# Antibody swaps against an HTH arsR-type domain-containing protein

The target is an HTH arsR-type domain-containing protein from unclassified Flavobacteriales.

Target sequence: MINKDNRITQTASLLKAIGHPIRVDIILCLSQNRNMTVTELCNTLDVPQPILSLHLGVLRKLNVLAVKKSGKRSIYSVLDISVKQIINIIYHTRISN

Starting Fv, with VH and VL each numbered sequentially: VH: QVQLVQSGAEVKKPGSSVKVSCKASGGTFSNLAISWVRQAPGQGLEWMGGIIAGYGYTNYAQKFQGRVTITADESTSTAYMELSSLRSEDTAVYYCARIPYPDADDPDDYYFAMDIWGQGTTVTVSS VL: QSALTQPASVSASPGQSITISCTGTSSDIGAYDFVSWYQQHPGKAPKLLIFDVSKRPSGVSHRFSGSKSGNTASLTISGLQAEDEADYYCASLDVSDTWVFGTGTKVTVL

Folding the sequences together gives this model.
Amino acid sequence: MINKDNRITQTASLLKAIGHPIRVDIILCLSQNRNMTVTELCNTLDVPQPILSLHLGVLRKLNVLAVKKSGKRSIYSVLDISVKQIINIIYHTRISN
Amino acid sequence: QVQLVQSGAEVKKPGSSVKVSCKASGGTFSNLAISWVRQAPGQGLEWMGGIIAGYGYTNYAQKFQGRVTITADESTSTAYMELSSLRSEDTAVYYCARIPYPDADDPDDYYFAMDIWGQGTTVTVSS
Amino acid sequence: QSALTQPASVSASPGQSITISCTGTSSDIGAYDFVSWYQQHPGKAPKLLIFDVSKRPSGVSHRFSGSKSGNTASLTISGLQAEDEADYYCASLDVSDTWVFGTGTKVTVL
């Protein structure tokens, strides 16, 4: 019974939530550049700040990203190592070229 | 400080379209996220879709995909919701509402909620 | 996209406390801490009471509090007053990036 194992539905929900192109791009970027500010992410990904902040907010509330305040700046990093590994494996090995 | 003022009531025939406006005042429009929510008589609230105004970034509820178009005009600080192929069950009060976005350097104050609402626009669809 | 489930009505006497439940799934309430609550008086637009599960906007009475456990969020109104008689809706973002509202609860002050 699929609905009897709540971990299956939670896993499916997490994968669906992170599957947005901008969210995948954020996770890949933070995998290569461990700690970045919102401004650095906007410039690197060429995404307007209000749109980027929406996706960062979603990933933070999913506990995929962590945020740390340093003065007035918010610094983002990957919190969920399993998500980081899955995205990097798919992007760098399975989706070659 | 921000206020949302909507266009007036409309009566429409089945099969036609309606375009409701939502004018923002008292704040900066370019970073506003505007959602559209409707409420049929005696019924609950139903989210239709939204836009990030200065960037044309839209998202729609699946139920309305293909029938709803949400746009914004930054020069007039006005968002629009157009619903096509109207049916009697589209009779409702249509609200616009703001989702506030934070400054780039303070994203921790970002709301994921509709904090300011327009007064509502009654649309009646009848033959 | 099923609406979040709320009781249709709740009633209590002035000064009592009530709790309104809002039950969703692992794809909405269970996925995020995005639950918000809205109060709507007859003929009026909704007003935000609670955001991010438990936070109150400026100007909202401390009598309103929110919480969440698993797939269920709760709004508590303590010290019930006549002006609290209204409809109450929960809302959440879901994993398909759409908002879903609860079915609504009519609160009656006896």
């Amino acid at each position: 019974m699929i609905n009897k194992d709540n971990r299956i539905t939670q896993t499916a929900s997490l994968l669906k939530a992170i599957g947005h192109p901008i969210r995948v791009d954020i996770i890949l970027c933070l995998s290569q550049n461990r700690n970045m500010t919102v401004t650095e992410l906007c410039n690197t990904l060429d995404v307007p700040q209000p749109i980027l902040s929406l996706h960062l907010g979603v990933l933070r509330k999913l506990n995929v990203l962590a945020v740390k305040k340093s003065g007035k700046r918010s610094i983002y990093s990957v919190l969920d190592i399993s998500v980081k590994q899955i995205i990097n494996i798919i992007y760098h090995t399975r989706i070659s070229n | 400080q921000v206020q949302l003022v909507q266009s007036g009531a409309e009566v429409k025939k089945p099969g036609s379209s309606v375009k409701v406006s939502c004018k923002a005042s008292g704040g900066t429009f370019s970073n506003l996220a505007i959602s559209w929510v409707r409420q049929a008589p005696g019924q609950g609230l139903e989210w239709m879709g939204g836009i990030i105004a200065g960037y044309g970034y839209t998202n729609y509820a699946q139920k309305f995909q293909g029938r709803v178009t949400i746009t914004a005009d930054e020069s007039t600080s006005t968002a629009y919701m157009e619903l096509s192929s109207l049916r009697s069950e589209d009779t409702a009060v249509y609200y616009c509402a703001r989702i506030p976005y934070p400054d780039a350097d303070d994203p921790d104050d970002y709301y994921f909620a509709m904090d300011i609402w327009g007064q509502g626009t009654t649309v009646t669809v009848s033959s | 996209q099923s609406a979040l489930t709320q009781p249709a009505s709740v009633s209590a006497s002035p000064g009592q406390s009530i709790t309104i439940s809002c039950t969703g799934t692992s794809s909405d309430i269970g996925a995020y801490d995005f639950v918000s609550w809205y109060q709507q008086h007859p003929g009026k637009a909704p007003k935000l009471l609670i955001f991010d599960v438990s936070k109150r906007p400026s100007g909202v009475s401390h009598r309103f509090s929110g919480s969440k456990s698993g797939n269920t969020a709760s709004l508590t109104i303590s010290g019930l007053q006549a002006e609290d008689e209204a409809d109450y809706y929960c809302a959440s973002l879901d994993v398909s990036d759409t908002w879903v509202f609860g079915t609504g609860t009519k609160v009656t002050v006896l």

Every structure and outcome here is a computed prediction, untested by experiment.

## Round 1: VH D103G + VL S26K + VL S96A

VH D103 grazes target Q49, while VL S26 and S96 hydrogen-bond to target S13 and K16, respectively. The predicted effect on binding is unfavorable, so the starting design remains the template.

VL K26 keeps the backbone bond and adds packing on target N6 and T9, but VL A96 loses its hydrogen bond. That loss, or a floppier loop at VH G103, may outweigh the new packing.

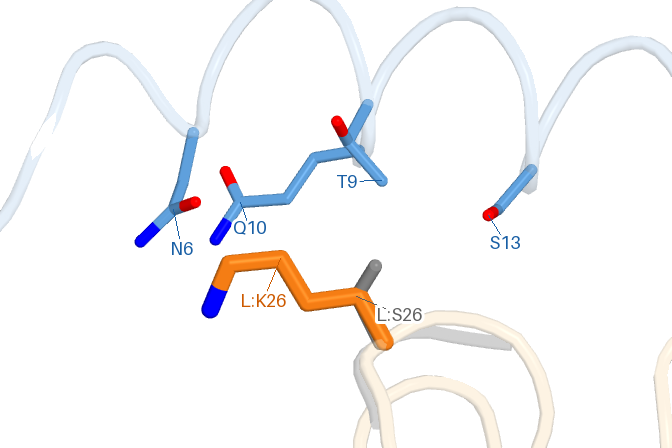
VL S26K near target N6, T9 and S13, with the old side chain gray, the new one orange and target residues blue. The close-ups each come from a single predicted structure, whose polar contacts are dashed; a bond that most other predictions lack is treated as absent in the text.

## Round 2: VH Y57N + VL D97Y

VH Y57 rests on target I51 and hydrogen-bonds to H55, and VL D97 forms a salt bridge with target R23. With this pair, predicted binding gets far worse, and the template stands.

The variant cannot be placed reliably, so its contacts are unknown. Removing the charge partner of target R23 is a plausible cause, though neither swap is tested alone.

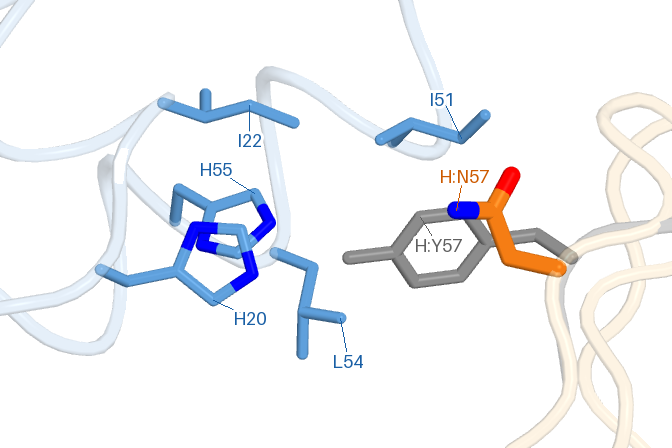
VH Y57N near target I51 and H55, with the variant laid onto the earlier design's pose.

## Round 3: VH P107Y

VH P107, in CDR-H3, only brushes target R60, S74 and Y76. Once tyrosine replaces it, binding is expected to increase, and the variant becomes the template.

VH Y107 lies against target V67 and makes a backbone hydrogen bond to S74. VH D109 and F112 also gain contacts with target K61. The larger ring and freer backbone may help the loop settle against the target's strands.

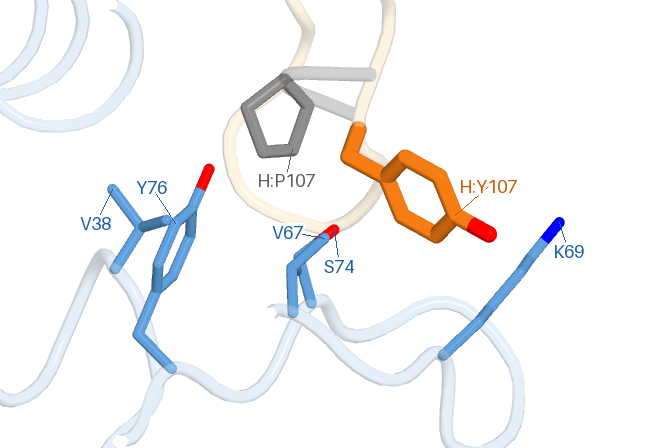
VH P107Y near target V67, S74 and Y76.

## Round 4: VH A104P + VH D109S + VL P57A

VH A104 touches target Q49, VH D109 forms salt bridges with target R60 and K61, and VL P57 has no lasting contact. With these swaps included, the binder is predicted to underperform the template, so they are dropped.

VH P104 shifts to target V38, while VH S109 and VL A57 hold nothing steadily. Losing an acid beside two basic residues probably contributes.

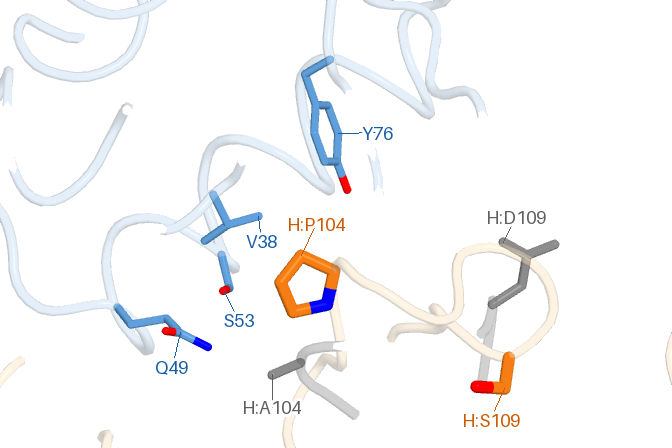
VH A104P + VH D109S near target V38 and Q49, with the old binder laid onto the new pose.

## Round 5: VH Y110W

VH Y110, in CDR-H3, has no stable hold on the target. The swap's computed effect on binding is unfavorable, and the template is unchanged.

VH W110 reaches target S53, L54 and G57, but VH F112 loses target G57, and salt bridges to target K69 and K61 disappear. In this setting, the bulky indole seems to gain its place at its neighbors' expense.

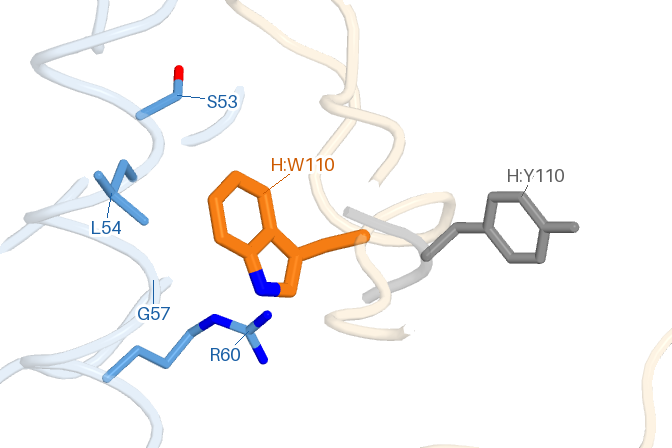
VH Y110W near target S53, L54 and G57.

## Round 6: VH Y101L + VL A31L + VL F34L

VH Y101 sits on target P50, VL A31 skims target K61 and L62, and VL F34 has no steady contact in this template. With these leucines, modelled binding gets better, and all three carry forward.

VH L101 keeps target P50, and neighboring VH P102 gains a backbone hydrogen bond to target Q49. VL L31 meets target S13 and L62, and VL L34 meets target K61. Better nonpolar fit may offset the polar contacts lost elsewhere, though no single swap can take the credit.

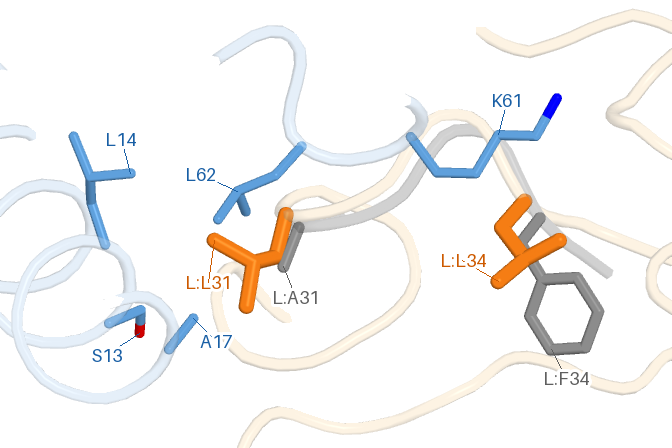
VL A31L + VL F34L near target S13, K61 and L62.

## Round 7: VH Y57P + VH Y110W

VH Y57 still engages target I51 and H55, while VH Y110 now grazes target G57 and R60. Once both are swapped, binding is expected to increase, giving a new template.

VH P57 lets go of the target. VH W110 covers target G57, R60 and K61, further along the helix than in round 5 and at no cost to its neighbors. Tryptophan's value apparently depends on context, supplied by the proline, the earlier leucines or both. Since VH Y57 can be replaced here, suspicion for round 2 leans toward VL D97Y.

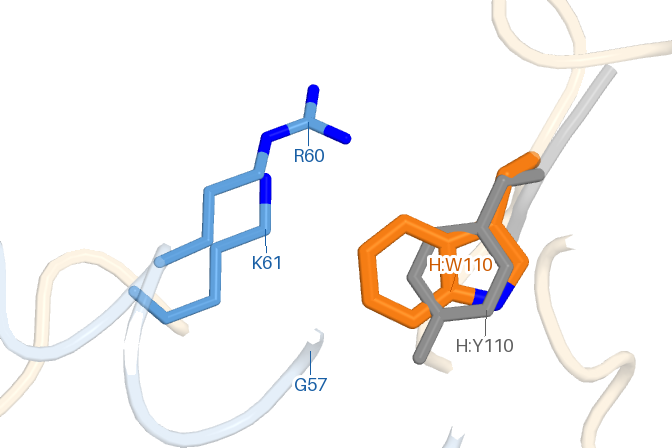
VH Y110W near target G57, R60 and K61.

## Round 8: VH Y107W + VH F112W + VL L31Q

VH Y107 hydrogen-bonds to target R60 and touches V67 and S74. VH F112 spans target L54, G57, V58 and K61, and VL L31 contacts target S13 and L62. Carrying these swaps, the binder is predicted to trail the template, which stays.

VH W107 moves toward target V38 and Y76, giving up R60, and VH W112 loses target K61. VL Q31 adds a bond to the target Q10 backbone. The larger rings may fit the helix less well.

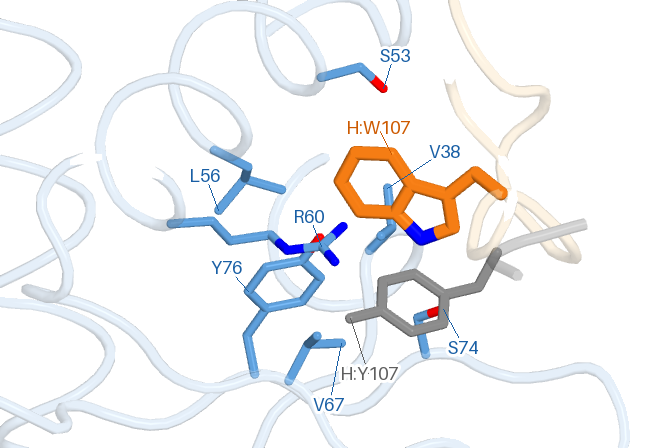
VH Y107W near target V38, R60, S74 and Y76.

## Round 9: VH A104Q + VL L31H + VL L93R

VH A104 sits loosely near target V38 and R73, VL L31 touches target S13 and L62, and VL L93 rests on target V58. The predicted effect on binding is strongly unfavorable, and the swaps are discarded.

VH Q104 makes little contact, and VL H31 keeps leucine's partners. VL R93 leaves target V58 and approaches R23, so trading hydrophobic packing for charge repulsion is the likeliest cause.

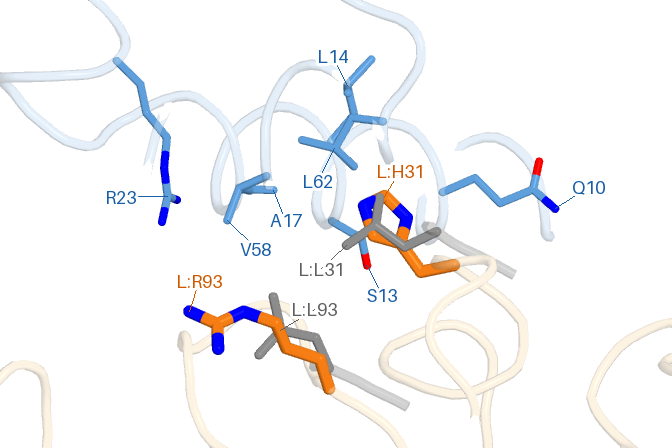
VL L31H + VL L93R near target R23, V58 and L62.

## Round 10: VH Y55F + VL D33T + VL V95Y

VH Y55 covers target P48, P50 and I51. VL D33 hydrogen-bonds to target K61 and N63, and VL V95 nestles against target S13, K16 and A17. Here, modelled binding gets much worse, and the template holds.

VH F55 keeps its packing, but VL T33 loses target N63, and VL Y95 shifts to target A17 and L62. Several CDR-H3 contacts also vanish, suggesting that an oversized ring at VL 95 may unseat the binder.

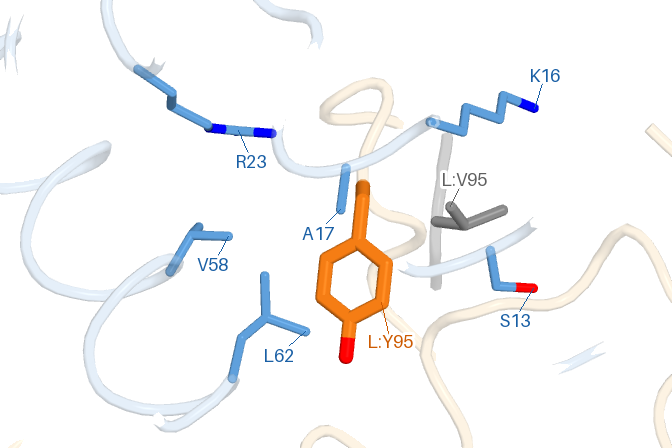
VL V95Y near target S13, K16, A17 and L62.

## Round 11: VH I52S

VH I52, in CDR-H2, leans on target P50. With serine in its place, binding is expected to decrease, so isoleucine stays.

VH S52 merely brushes target L54, and VH Y107 loses its packing against target R60. Serine is probably too small and polar to cover the proline ring.

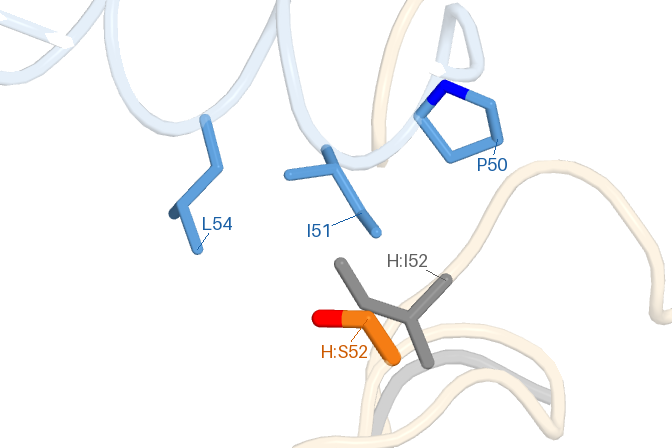
VH I52S near target P50, I51 and L54.

## Round 12: VH D103W + VH D105Y

VH D103 lightly touches target Q49 and S74, as VH D105 does target K72 and R73. With both swaps included, the binder is predicted to track the template closely, and neither is adopted.

VH W103 remains peripheral. VH Y105 lies against target R73, a gain perhaps cancelled by lost packing between VH Y107 and target R60.

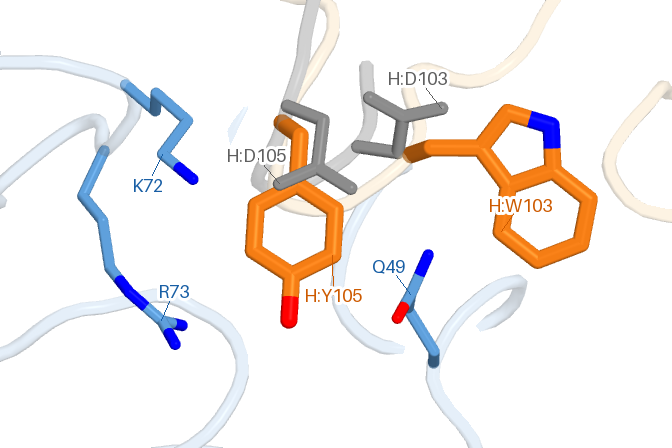
VH D103W + VH D105Y near target Q49, K72 and R73.

## Round 13: VH N31H + VH T58F + VH F112V

VH N31 skims target Q49 and P50, VH T58 skims target L54, and VH F112 lies along the target helix from L54 to K61. The computed effect on binding is unfavorable, leaving the template in place.

VH H31 hydrogen-bonds to target Q49 and VH F58 presses on target L54, but VH V112 loses steady contact. These additions likely cannot replace a central aromatic ring.

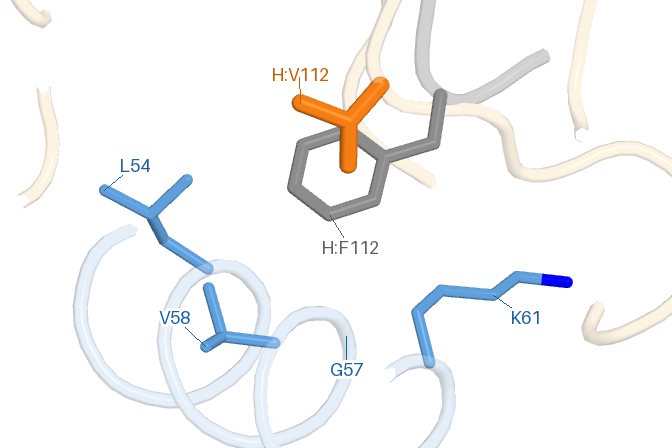
VH F112V near target L54, G57, V58 and K61.

## Round 14: VH Y107P + VL V95A

VH Y107 holds target R60, V67 and S74, and VL V95 contacts target S13, K16 and A17. For this pair, predicted binding stays about where it was, and the template is retained.

VH P107 disengages, while VL A95 keeps target S13 and K16, and VL S96 regains its bond to target K16. Given round 3, a penalty would seem natural. Alanine may compensate, but the contacts do not fully explain the tie.

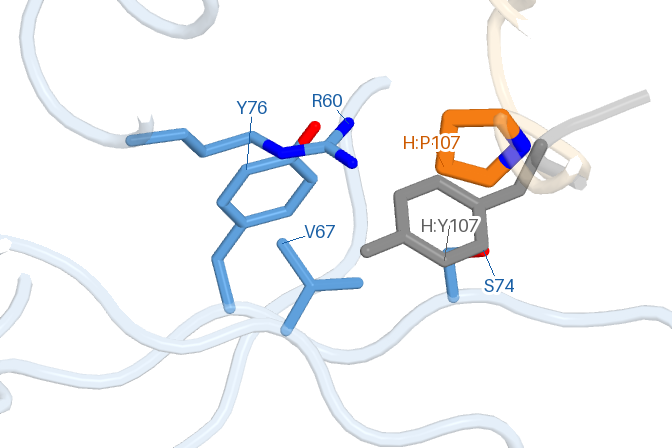
VH Y107P near target R60, V67 and S74.

## Round 15: VH A104D + VH D105A + VL Y32D

VH A104 and D105 hover by target K72 and R73, while VL Y32 rests on target K61 and L62. Once these swaps are made, binding is expected to fall sharply, and none is kept.

VH D104 gains a salt bridge to target R73 and hydrogen bonds to V38, T39 and S74, while VH A105 stays marginal. VL D32 keeps only target L62, and VH F112 also loses target K61. The new polar bonds may not repay the lost aromatic packing and the cost of stripping water from aspartate.

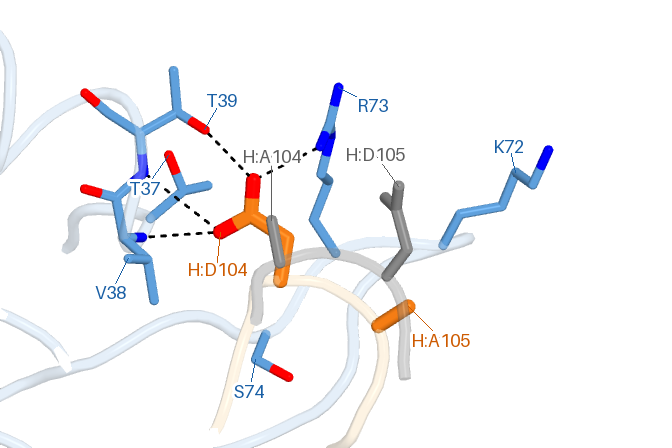
VH A104D + VH D105A near target V38, T39, R73 and S74.

## Round 16: VH N31E + VH A104P

VH N31 grazes target Q49 and P50, and VH A104 has only faint contacts around target V38 and S74. With these swaps, the binder is predicted to underperform the template, so both are rejected.

VH E31 finds no steady partner. VH P104 meets target V38, Q49 and S74, but VH I52, P102 and Y107 lose contacts with target P50, S53 and S74, respectively. Proline may bend CDR-H3 out of its preferred shape.

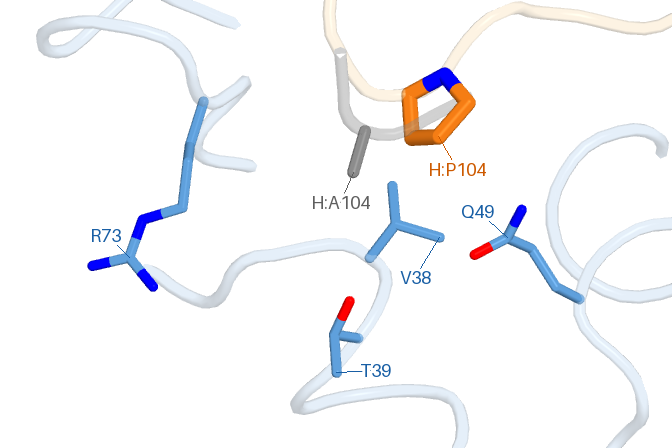
VH A104P near target V38 and Q49.

## The resulting design

The best design comes from round 7 and is predicted to bind far better than the start. It carries VH Y57P + VH Y101L + VH P107Y + VH Y110W + VL A31L + VL F34L.

Final sequence: VH: QVQLVQSGAEVKKPGSSVKVSCKASGGTFSNLAISWVRQAPGQGLEWMGGIIAGYGPTNYAQKFQGRVTITADESTSTAYMELSSLRSEDTAVYYCARIPLPDADDYDDWYFAMDIWGQGTTVTVSS VL: QSALTQPASVSASPGQSITISCTGTSSDIGLYDLVSWYQQHPGKAPKLLIFDVSKRPSGVSHRFSGSKSGNTASLTISGLQAEDEADYYCASLDVSDTWVFGTGTKVTVL

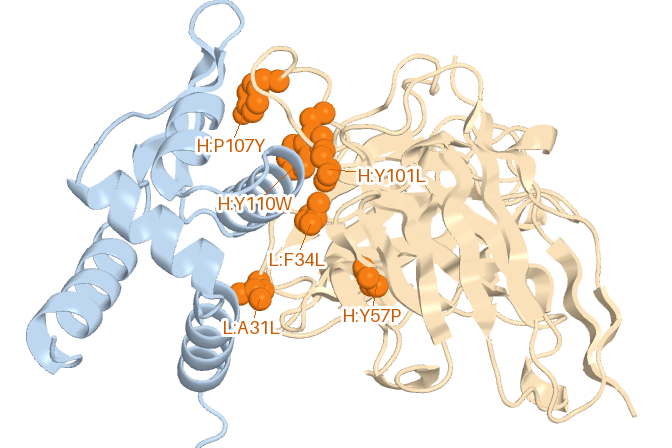
The final complex, with the target pale blue, the binder pale orange and changed side chains as orange spheres.

## What this target wants

The predictions favor aromatic and aliphatic cover over the target's P50 to L62 helix. VH I52, Y55 and L101 surround one end, VH F112 and VL L93 take the middle, and VL L31, Y32 and L34 cover the other end. VH W110 fits when its surroundings allow. VH Y107 reaches the adjoining strands, although its loss is tolerated alongside VL V95A.

Around this core, the favored design pairs acids with basic residues: VL D97 with target R23, VL D52 with target K61, and VH D108 with target K69. VL D33 adds hydrogen bonds to target K61 and N63.

The predictions argue against serine at VH 52. Less certainly, because the swaps come in groups, they disfavor resizing VH F112, placing charge at VL 32 or 93, putting large rings at VL 95 or 97, and replacing the small VH A104. Extra contacts at the edge seldom pay when the central packing suffers.